# Side-chain edits in a minibinder against a STAS domain-containing protein

The target is a STAS domain-containing protein from Gammaproteobacteria.

Target sequence: MLEIKQNGAVLQFVGELNCHTVVAHWPFKLLATMPKQAVFDLGGLLHVDTAGLAWLIQQLAKAQQLGISLKFQQMPEQLRSLANVSDVLALLPTD

Starting minibinder sequence: SDEELEKKFKKFVKFVKKEIEEDKKKKGLSRKEIKIELKIKFPAFLAIIRYQLKNKGFSEKEIKEKLKMLKELFKEIEDELVEEILKNQ

Backbone model:
Amino acid sequence: MLEIKQNGAVLQFVGELNCHTVVAHWPFKLLATMPKQAVFDLGGLLHVDTAGLAWLIQQLAKAQQLGISLKFQQMPEQLRSLANVSDVLALLPTD
Amino acid sequence: SDEELEKKFKKFVKFVKKEIEEDKKKKGLSRKEIKIELKIKFPAFLAIIRYQLKNKGFSEKEIKEKLKMLKELFKEIEDELVEEILKNQ
């Protein structure tokens, strides 16, 4: 189960971001309608798998194409560990 | 370097095997379902690698060749990986 709630320039992610839940958000059309400074609040993510991480990375690439400054906030430790093992932690736009 | 990418591929295989084995333990997975998870997770790995390579300044031609190498490596081990996951107790 994954829920994405918009609160202005912030998208709040709640639940699981994995190979099963990410499919419903492919393509992620909401990103193109976001302000030029957007935030993903990841604090409600209970679990993220490799497909979920790749999805987040694709949103970063898309945001660059659209001229949107995208930041990640409240990254759960489980997601940080996954990003570290995947050698992309330093590339993520965290505080 | 190609050696570095092969190391990343081996880490990917180990980590994804663990992820799918955990899914199997929680809810049971058939052979078909394991194959489906792999067919989603491997392109996800390629997307991660592509992002890393672009940030290091590799050309699109170089990236294409490196991803092709990874696709061949995955093709070589995919069936064995599925069987290893199925044998999990």
């Amino acid at each position: 189960m994954l829920e994405i709630k918009q609160n202005g320039a912030v998208l709040q992610f709640v639940g699981e971001l994995n190979c099963h839940t990410v499919v419903a958000h492919w393509p992620f059309k909401l990103l193109a309608t976001m302000p030029k400074q957007a935030v993903f609040d990841l604090g409600g993510l209970l679990h993220v798998d490799t497909a979920g991480l790749a999805w987040l990375i694709q949103q970063l690439a898309k945001a660059q194409q659209l001229g949107i400054s995208l930041k990640f906030q409240q990254m759960p430790e489980q997601l940080r560990s996954l990003a570290n093992v995947s050698d992309v932690l330093a590339l993520l736009p965290t505080d | 370097s190609d050696e570095e990418l092969e190391k990343k591929f081996k880490k990917f295989v180990k980590f994804v095997k663990k992820e799918i084995e955990e899914d199997k333990k929680k809810k049971g997975l058939s052979r078909k379902e394991i194959k489906i998870e792999l067919k989603i997770k491997f392109p996800a790995f390629l997307a991660i690698i592509r992002y890393q390579l672009k940030n290091k300044g590799f050309s699109e031609k170089e990236i294409k060749e490196k991803l092709k190498m990874l696709k061949e490596l995955f093709k070589e081990i995919e069936d064995e990986l599925v069987e290893e996951i199925l044998k999990n107790q």

All structures and binding effects described here are computational estimates that only experiments could confirm.

## The target-facing side of helix 2

The first variant combines p.Glu37Tyr and p.Gln52Asp in the binder's second helix, and its predicted binding is weaker than that of the starting design, the initial reference. Glu37 originally hydrogen-bonds to target His20 and rests against it and Cys19, while Gln52 bonds to the backbone of target Ser86 and Asp87. The variant cannot be placed reliably on the target, and neither edit can be blamed individually.

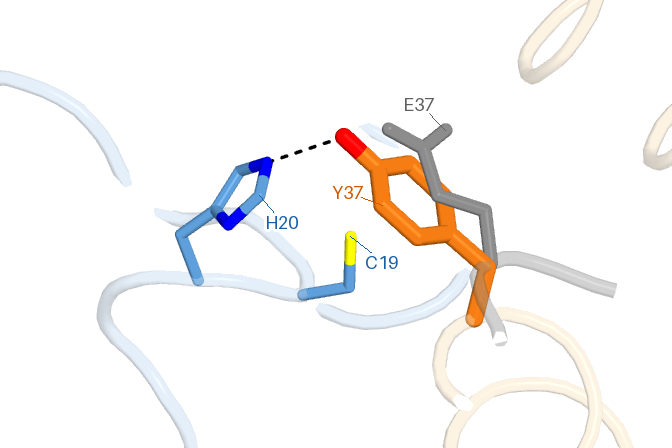
The p.Glu37Tyr edit beside target Cys19 and His20, with the old side chain in gray, the new one in orange and target residues in blue. Here and below, any dashes link polar atoms that lie close in one sampled model; the text goes by what most predictions agree on, which may be fewer bonds.

With p.Tyr51Leu, predicted affinity is lower. The tyrosine lies against target Ile57 and Leu91, whereas the leucine variant has no dependable binding arrangement. Leucine is also hydrophobic, but it may lack the reach and flat surface needed to cover this patch.

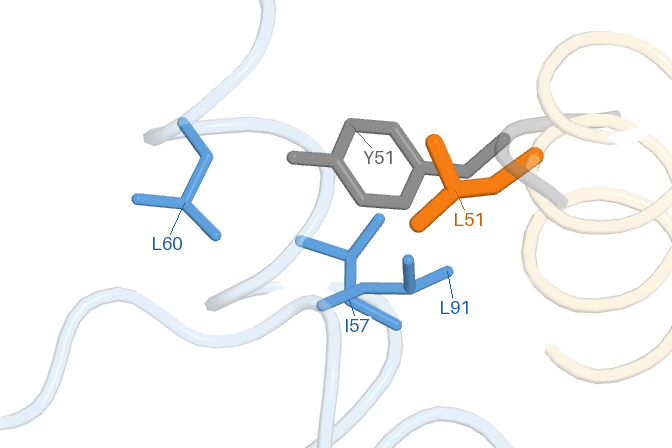
The p.Tyr51Leu edit with target Ile57, Leu60 and Leu91.

The p.Phe45Gln variant is a better predicted binder and becomes the reference. Phe45 makes no consistent contact with the target, but glutamine settles against target Thr50. A flexible, polar side chain plausibly suits this small polar neighbor, enough to offset the loss of binder Gln52's bond to the backbone of target Asp87.

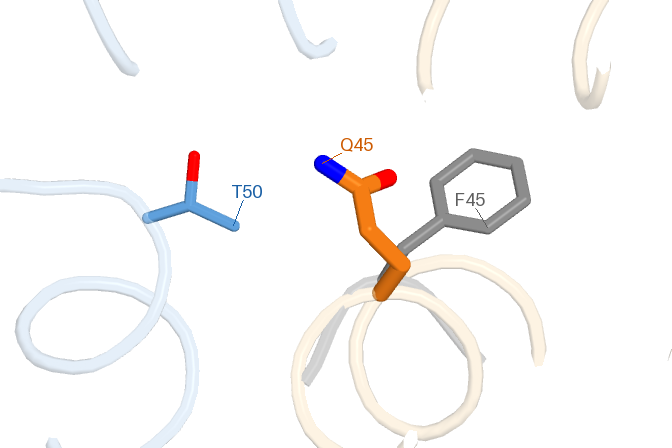
The p.Phe45Gln edit next to target Thr50.

Adding p.Ala47Ile makes predicted binding much stronger, and this edit is also carried forward. The alanine touches target Gln58, while isoleucine meets target Trp26 and Ala54. The larger, branched side chain probably buries hydrophobic surface that a methyl group cannot reach. The gain comes even though binder Gln45 loses its contact with target Thr50.

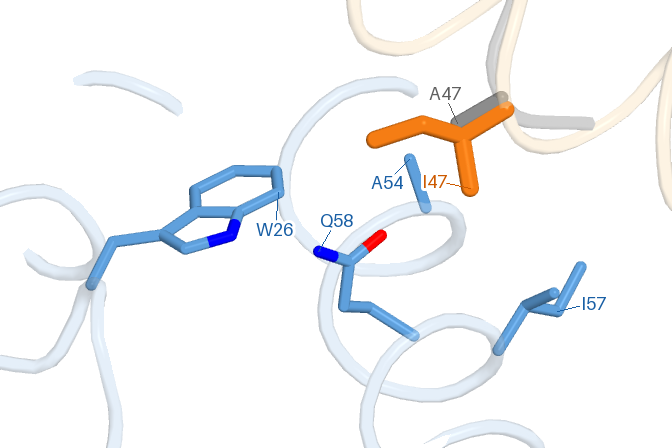
The p.Ala47Ile edit among target Trp26, Ala54, Ile57 and Gln58.

## Positions facing the target's loops and helices

In helix 1, p.Lys8Glu gives a far lower predicted affinity, so the reference is unchanged. Lys8 forms a salt bridge with target Asp87, and glutamate puts a negative charge beside that same carboxylate. Repulsion is the likely cause, and new links from binder Lys11 to target Asp87 and the Val85 backbone do not compensate.

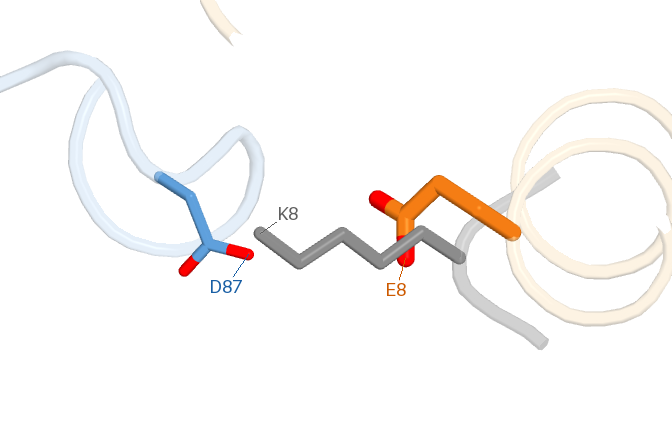
The p.Lys8Glu edit beside target Asp87.

The variant pairing p.Ala44Gln with p.Ile47Ala is a much poorer predicted binder. In the reference, Ala44 sits against target Ala51, and Ile47 against target Trp26 and Ala54; after the edits, the position of the binder is uncertain. Reverting residue 47 gives up an earlier large gain. Glutamine may also crowd the space at residue 44, but its effect is not isolated.

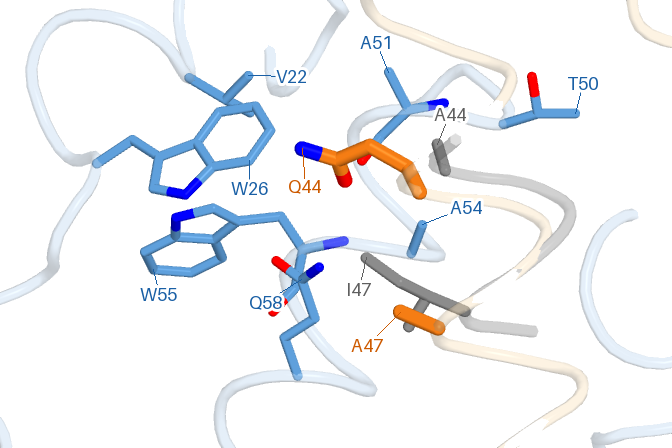
The p.Ala44Gln and p.Ile47Ala edits with nearby target residues, including Trp26, Thr50, Ala51 and Ala54.

When p.Lys27Arg and p.Asn55His are introduced together, predicted affinity is higher, and both enter the reference. Arg27 lies against target His20 where lysine made a hydrogen bond, and binder Asp23 now bonds to that histidine. His55 keeps the asparagine's contact with target Leu91. Elsewhere, binder Glu37 no longer packs against His20, nor Ala44 against target Ala51. The flat guanidinium and imidazole groups may fit their partners more closely, although the benefit cannot be assigned to either edit.

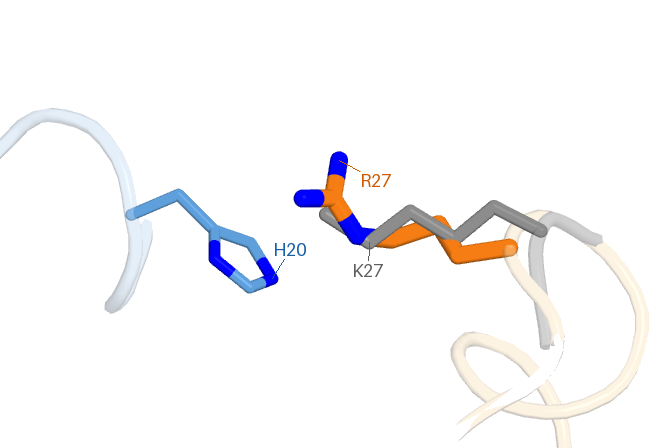
The p.Lys27Arg edit next to target His20.

Predicted binding is weaker with p.Lys41Leu. Lys41 both touches target Cys19 and forms a salt bridge with target Asp49. Leucine retains Cys19 and adds target Thr50 and Ala51, but cannot pair with the acid, and binder Val16 loses contact with Thr50. The charge pair appears to be worth more than the added packing.

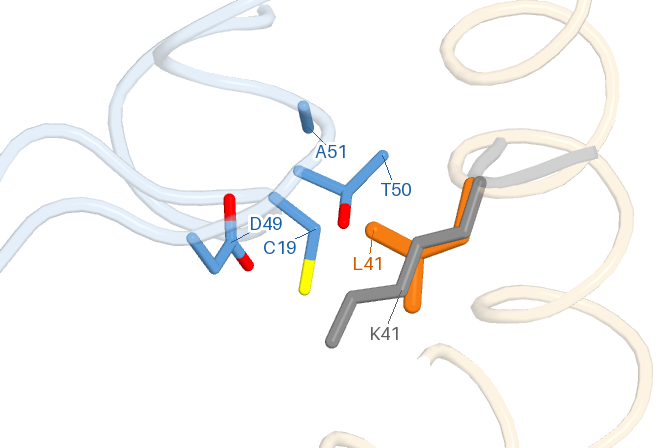
The p.Lys41Leu edit with target Cys19, Asp49, Thr50 and Ala51.

The p.Tyr51Phe variant leaves predicted affinity essentially unchanged and is not adopted. Without the hydroxyl, residue 51 gives up the hydrogen bond it makes in the reference to the backbone of target Leu91. The ring still covers target Ile57 and Leu91 and extends to Leu60, Val88 and Leu92. Together with the leucine variant, this suggests that the aromatic ring matters more than the hydroxyl.

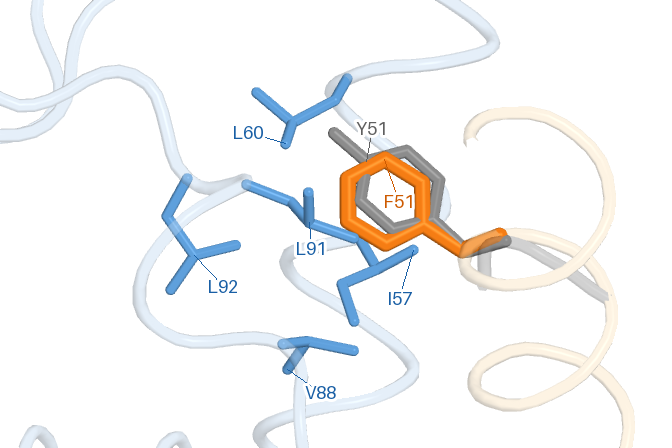
The p.Tyr51Phe edit among target Ile57, Leu60, Val88, Leu91 and Leu92.

## The surface around target Thr50 and His20

For p.Glu19Tyr in helix 1, predicted binding is far weaker. Glu19 lies close to the like charge of target Asp49, but it hydrogen-bonds to both the side chain and the backbone of target Thr50. Tyrosine loses these bonds while touching target His47, Asp49, Thr50 and Leu82. Binder Phe15, Val16 and Arg27 also lose contacts. The hydrogen bonds probably anchor the helix well enough to outweigh the repulsion.

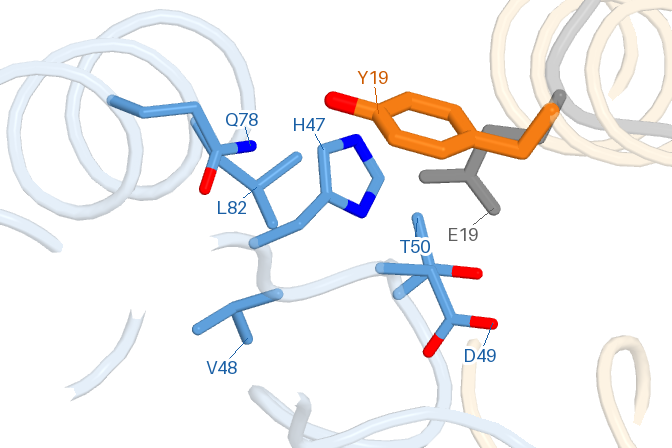
The p.Glu19Tyr edit with surrounding target residues, including His47, Asp49, Thr50 and Leu82.

The p.Glu37Ser edit produces a poorer predicted binder. Glutamate spans the gap to hydrogen-bond with target His20 and rest on Cys19, whereas serine only grazes Cys19. Although serine can form hydrogen bonds, it seems too short to do so here.

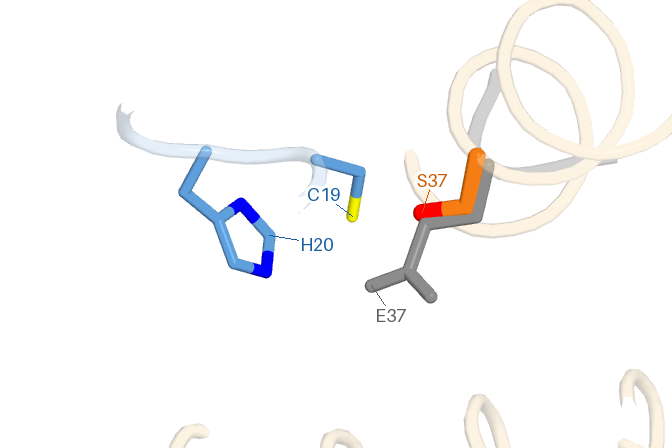
The p.Glu37Ser edit beside target Cys19 and His20.

## The flanks of the interface

Further along helix 2, p.His55Met lowers predicted affinity. Methionine keeps the contact with target Leu91 and adds Val88, so the local contacts do not explain the result. Packing shifts elsewhere, with some gains but also with binder Ile48 leaving target Ile57, and binder Val16 and Ala44 leaving target Thr50. A small change in how the binder sits may be responsible.

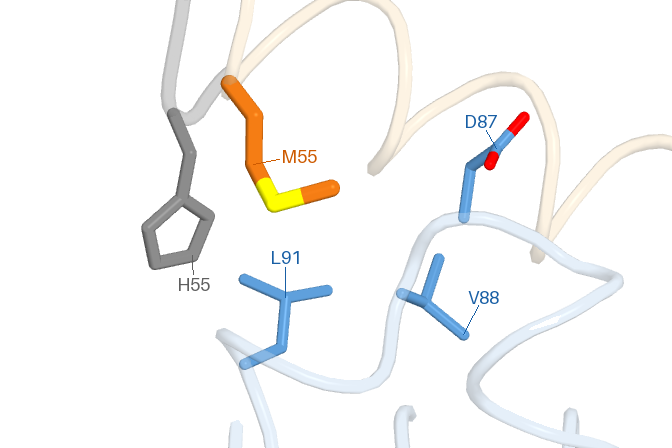
The p.His55Met edit with target Asp87, Val88 and Leu91.

With p.Asp23His in helix 1, predicted binding is much weaker. Aspartate accepts a hydrogen bond from target His20, while the new histidine merely touches it, and binder Arg27 loses its own contact with His20. The small carboxylate may both hold the target ring in place and leave room for the arginine.

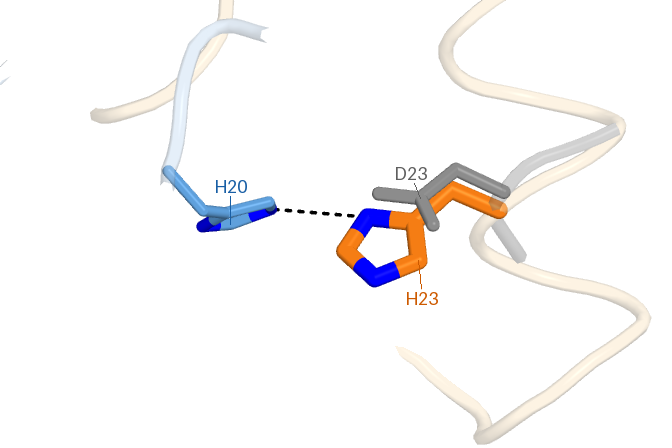
The p.Asp23His edit next to target His20.

Predicted affinity is higher for p.Phe15Ile, which becomes the reference. Phenylalanine contacts target Leu82 and Val85, and isoleucine keeps only Val85. However, binder Lys11 gains a hydrogen bond to the Val85 backbone, and Gln45 gains one to target Thr50. Binder Gln52 lets go of target Ser86 and Val88, and Val16 slips from Thr50. The smaller side chain may allow the helices to settle more favorably, an effect its own contacts would not reveal.

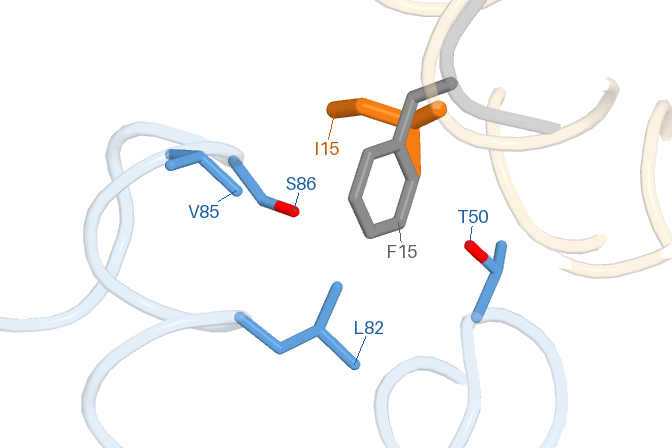
The p.Phe15Ile edit with target Thr50, Leu82, Val85 and Ser86.

The p.Ile40Asp variant is a poorer predicted binder. Ile40 rests against target Cys19, but aspartate finds no lasting partner. A short, charged side chain is probably ill suited to this nonpolar contact, and the return of binder Gln52 to target Ser86 and Val88 does not make up for it.

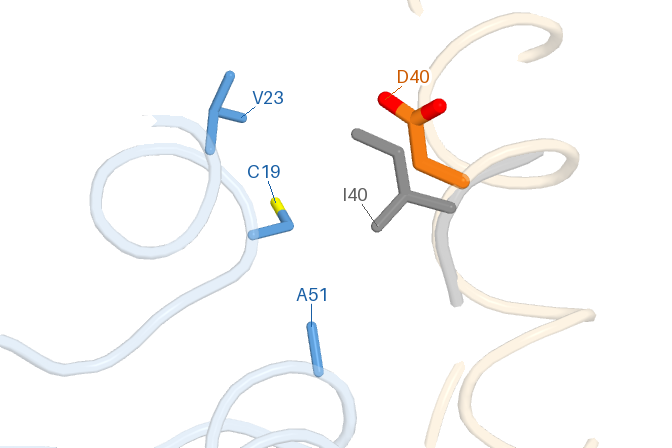
The p.Ile40Asp edit near target Cys19, Val23 and Ala51.

Combining p.Val16Gln with p.Ile40Trp gives weaker predicted binding. Gln16 hydrogen-bonds to target Thr50, which valine only brushes, and Trp40 trades target Cys19 for Val23 and Trp26. Meanwhile, binder Lys41 loses its contact with Cys19, Ala44 its packing against Thr50, and Gln45 its bond to Thr50. The new contacts may come at the expense of established ones, but the two edits cannot be judged separately.

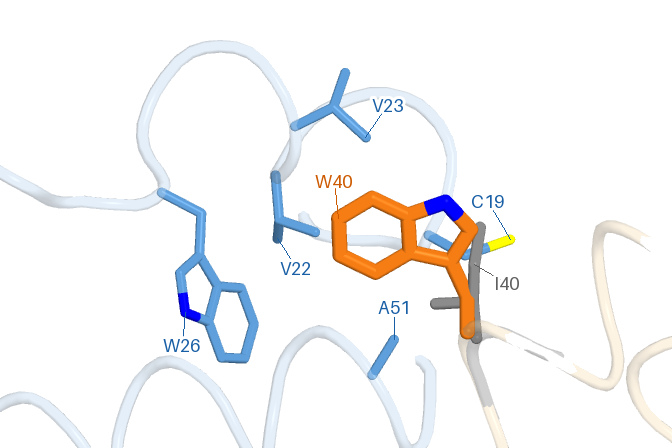
The p.Ile40Trp edit among target Cys19, Val22, Val23, Trp26 and Ala51.

With p.Lys8Met, predicted affinity is about the same, and the reference stands. The salt bridge to target Asp87 disappears, and methionine makes no regular contact in its place. That bridge seems dispensable here, perhaps because binder Lys11 also pairs with Asp87. The earlier penalty for glutamate is therefore more likely due to repulsion than to the missing lysine.

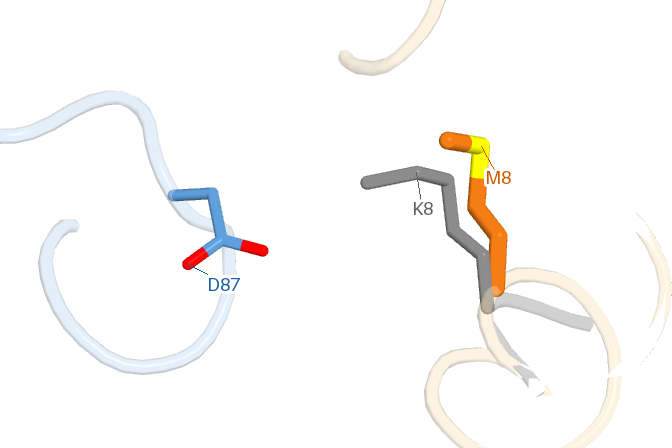
The p.Lys8Met edit beside target Asp87.

## What the target asks of a binder

The best design overall carries p.Phe15Ile, p.Lys27Arg, p.Phe45Gln, p.Ala47Ile and p.Asn55His. Its predicted binding is much stronger than that of the starting design, and its interface is modelled with confidence.

Final sequence: SDEELEKKFKKFVKIVKKEIEEDKKKRGLSRKEIKIELKIKFPAQLIIIRYQLKHKGFSEKEIKEKLKMLKELFKEIEDELVEEILKNQ

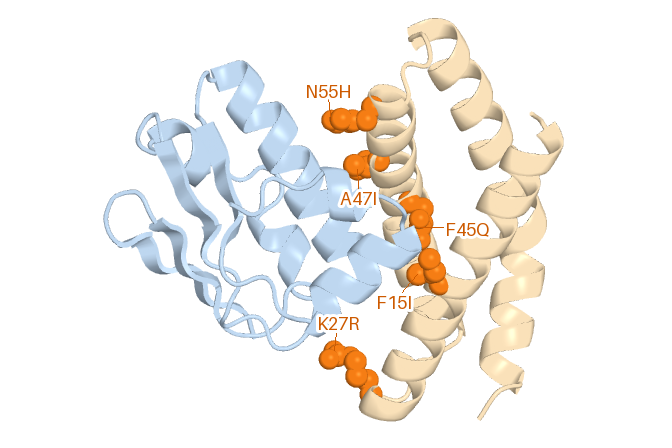
The whole final complex, with the target in pale blue, the binder in pale orange and side chains that differ from the start as orange spheres.

The predictions favor a hydrophobic face on binder helix 2. It comprises isoleucine at 47 against target Trp26 and Ala54, an aromatic ring at 51 over target Ile57 and Leu91, and isoleucine at 40 on target Cys19. Binder Ile48, never varied, lies between them on target Leu53, Ala54, Ile57 and Val88. On helix 1, isoleucine is preferred to phenylalanine at 15, opposite target Val85.

Around this face, the predictions favor polar side chains of the right length. Binder Glu19 and Gln45 bond to target Thr50, Asp23 and Glu37 bond to target His20, and Lys41 pairs with target Asp49. Arg27 and His55 are favored as a pair, and position 8 accepts lysine or neutral methionine.

The changes to avoid are a negative charge at binder position 8, facing target Asp87, a charged or undersized side chain on the hydrophobic face, and trading the polar links of residues 19, 23 or 41 for packing alone.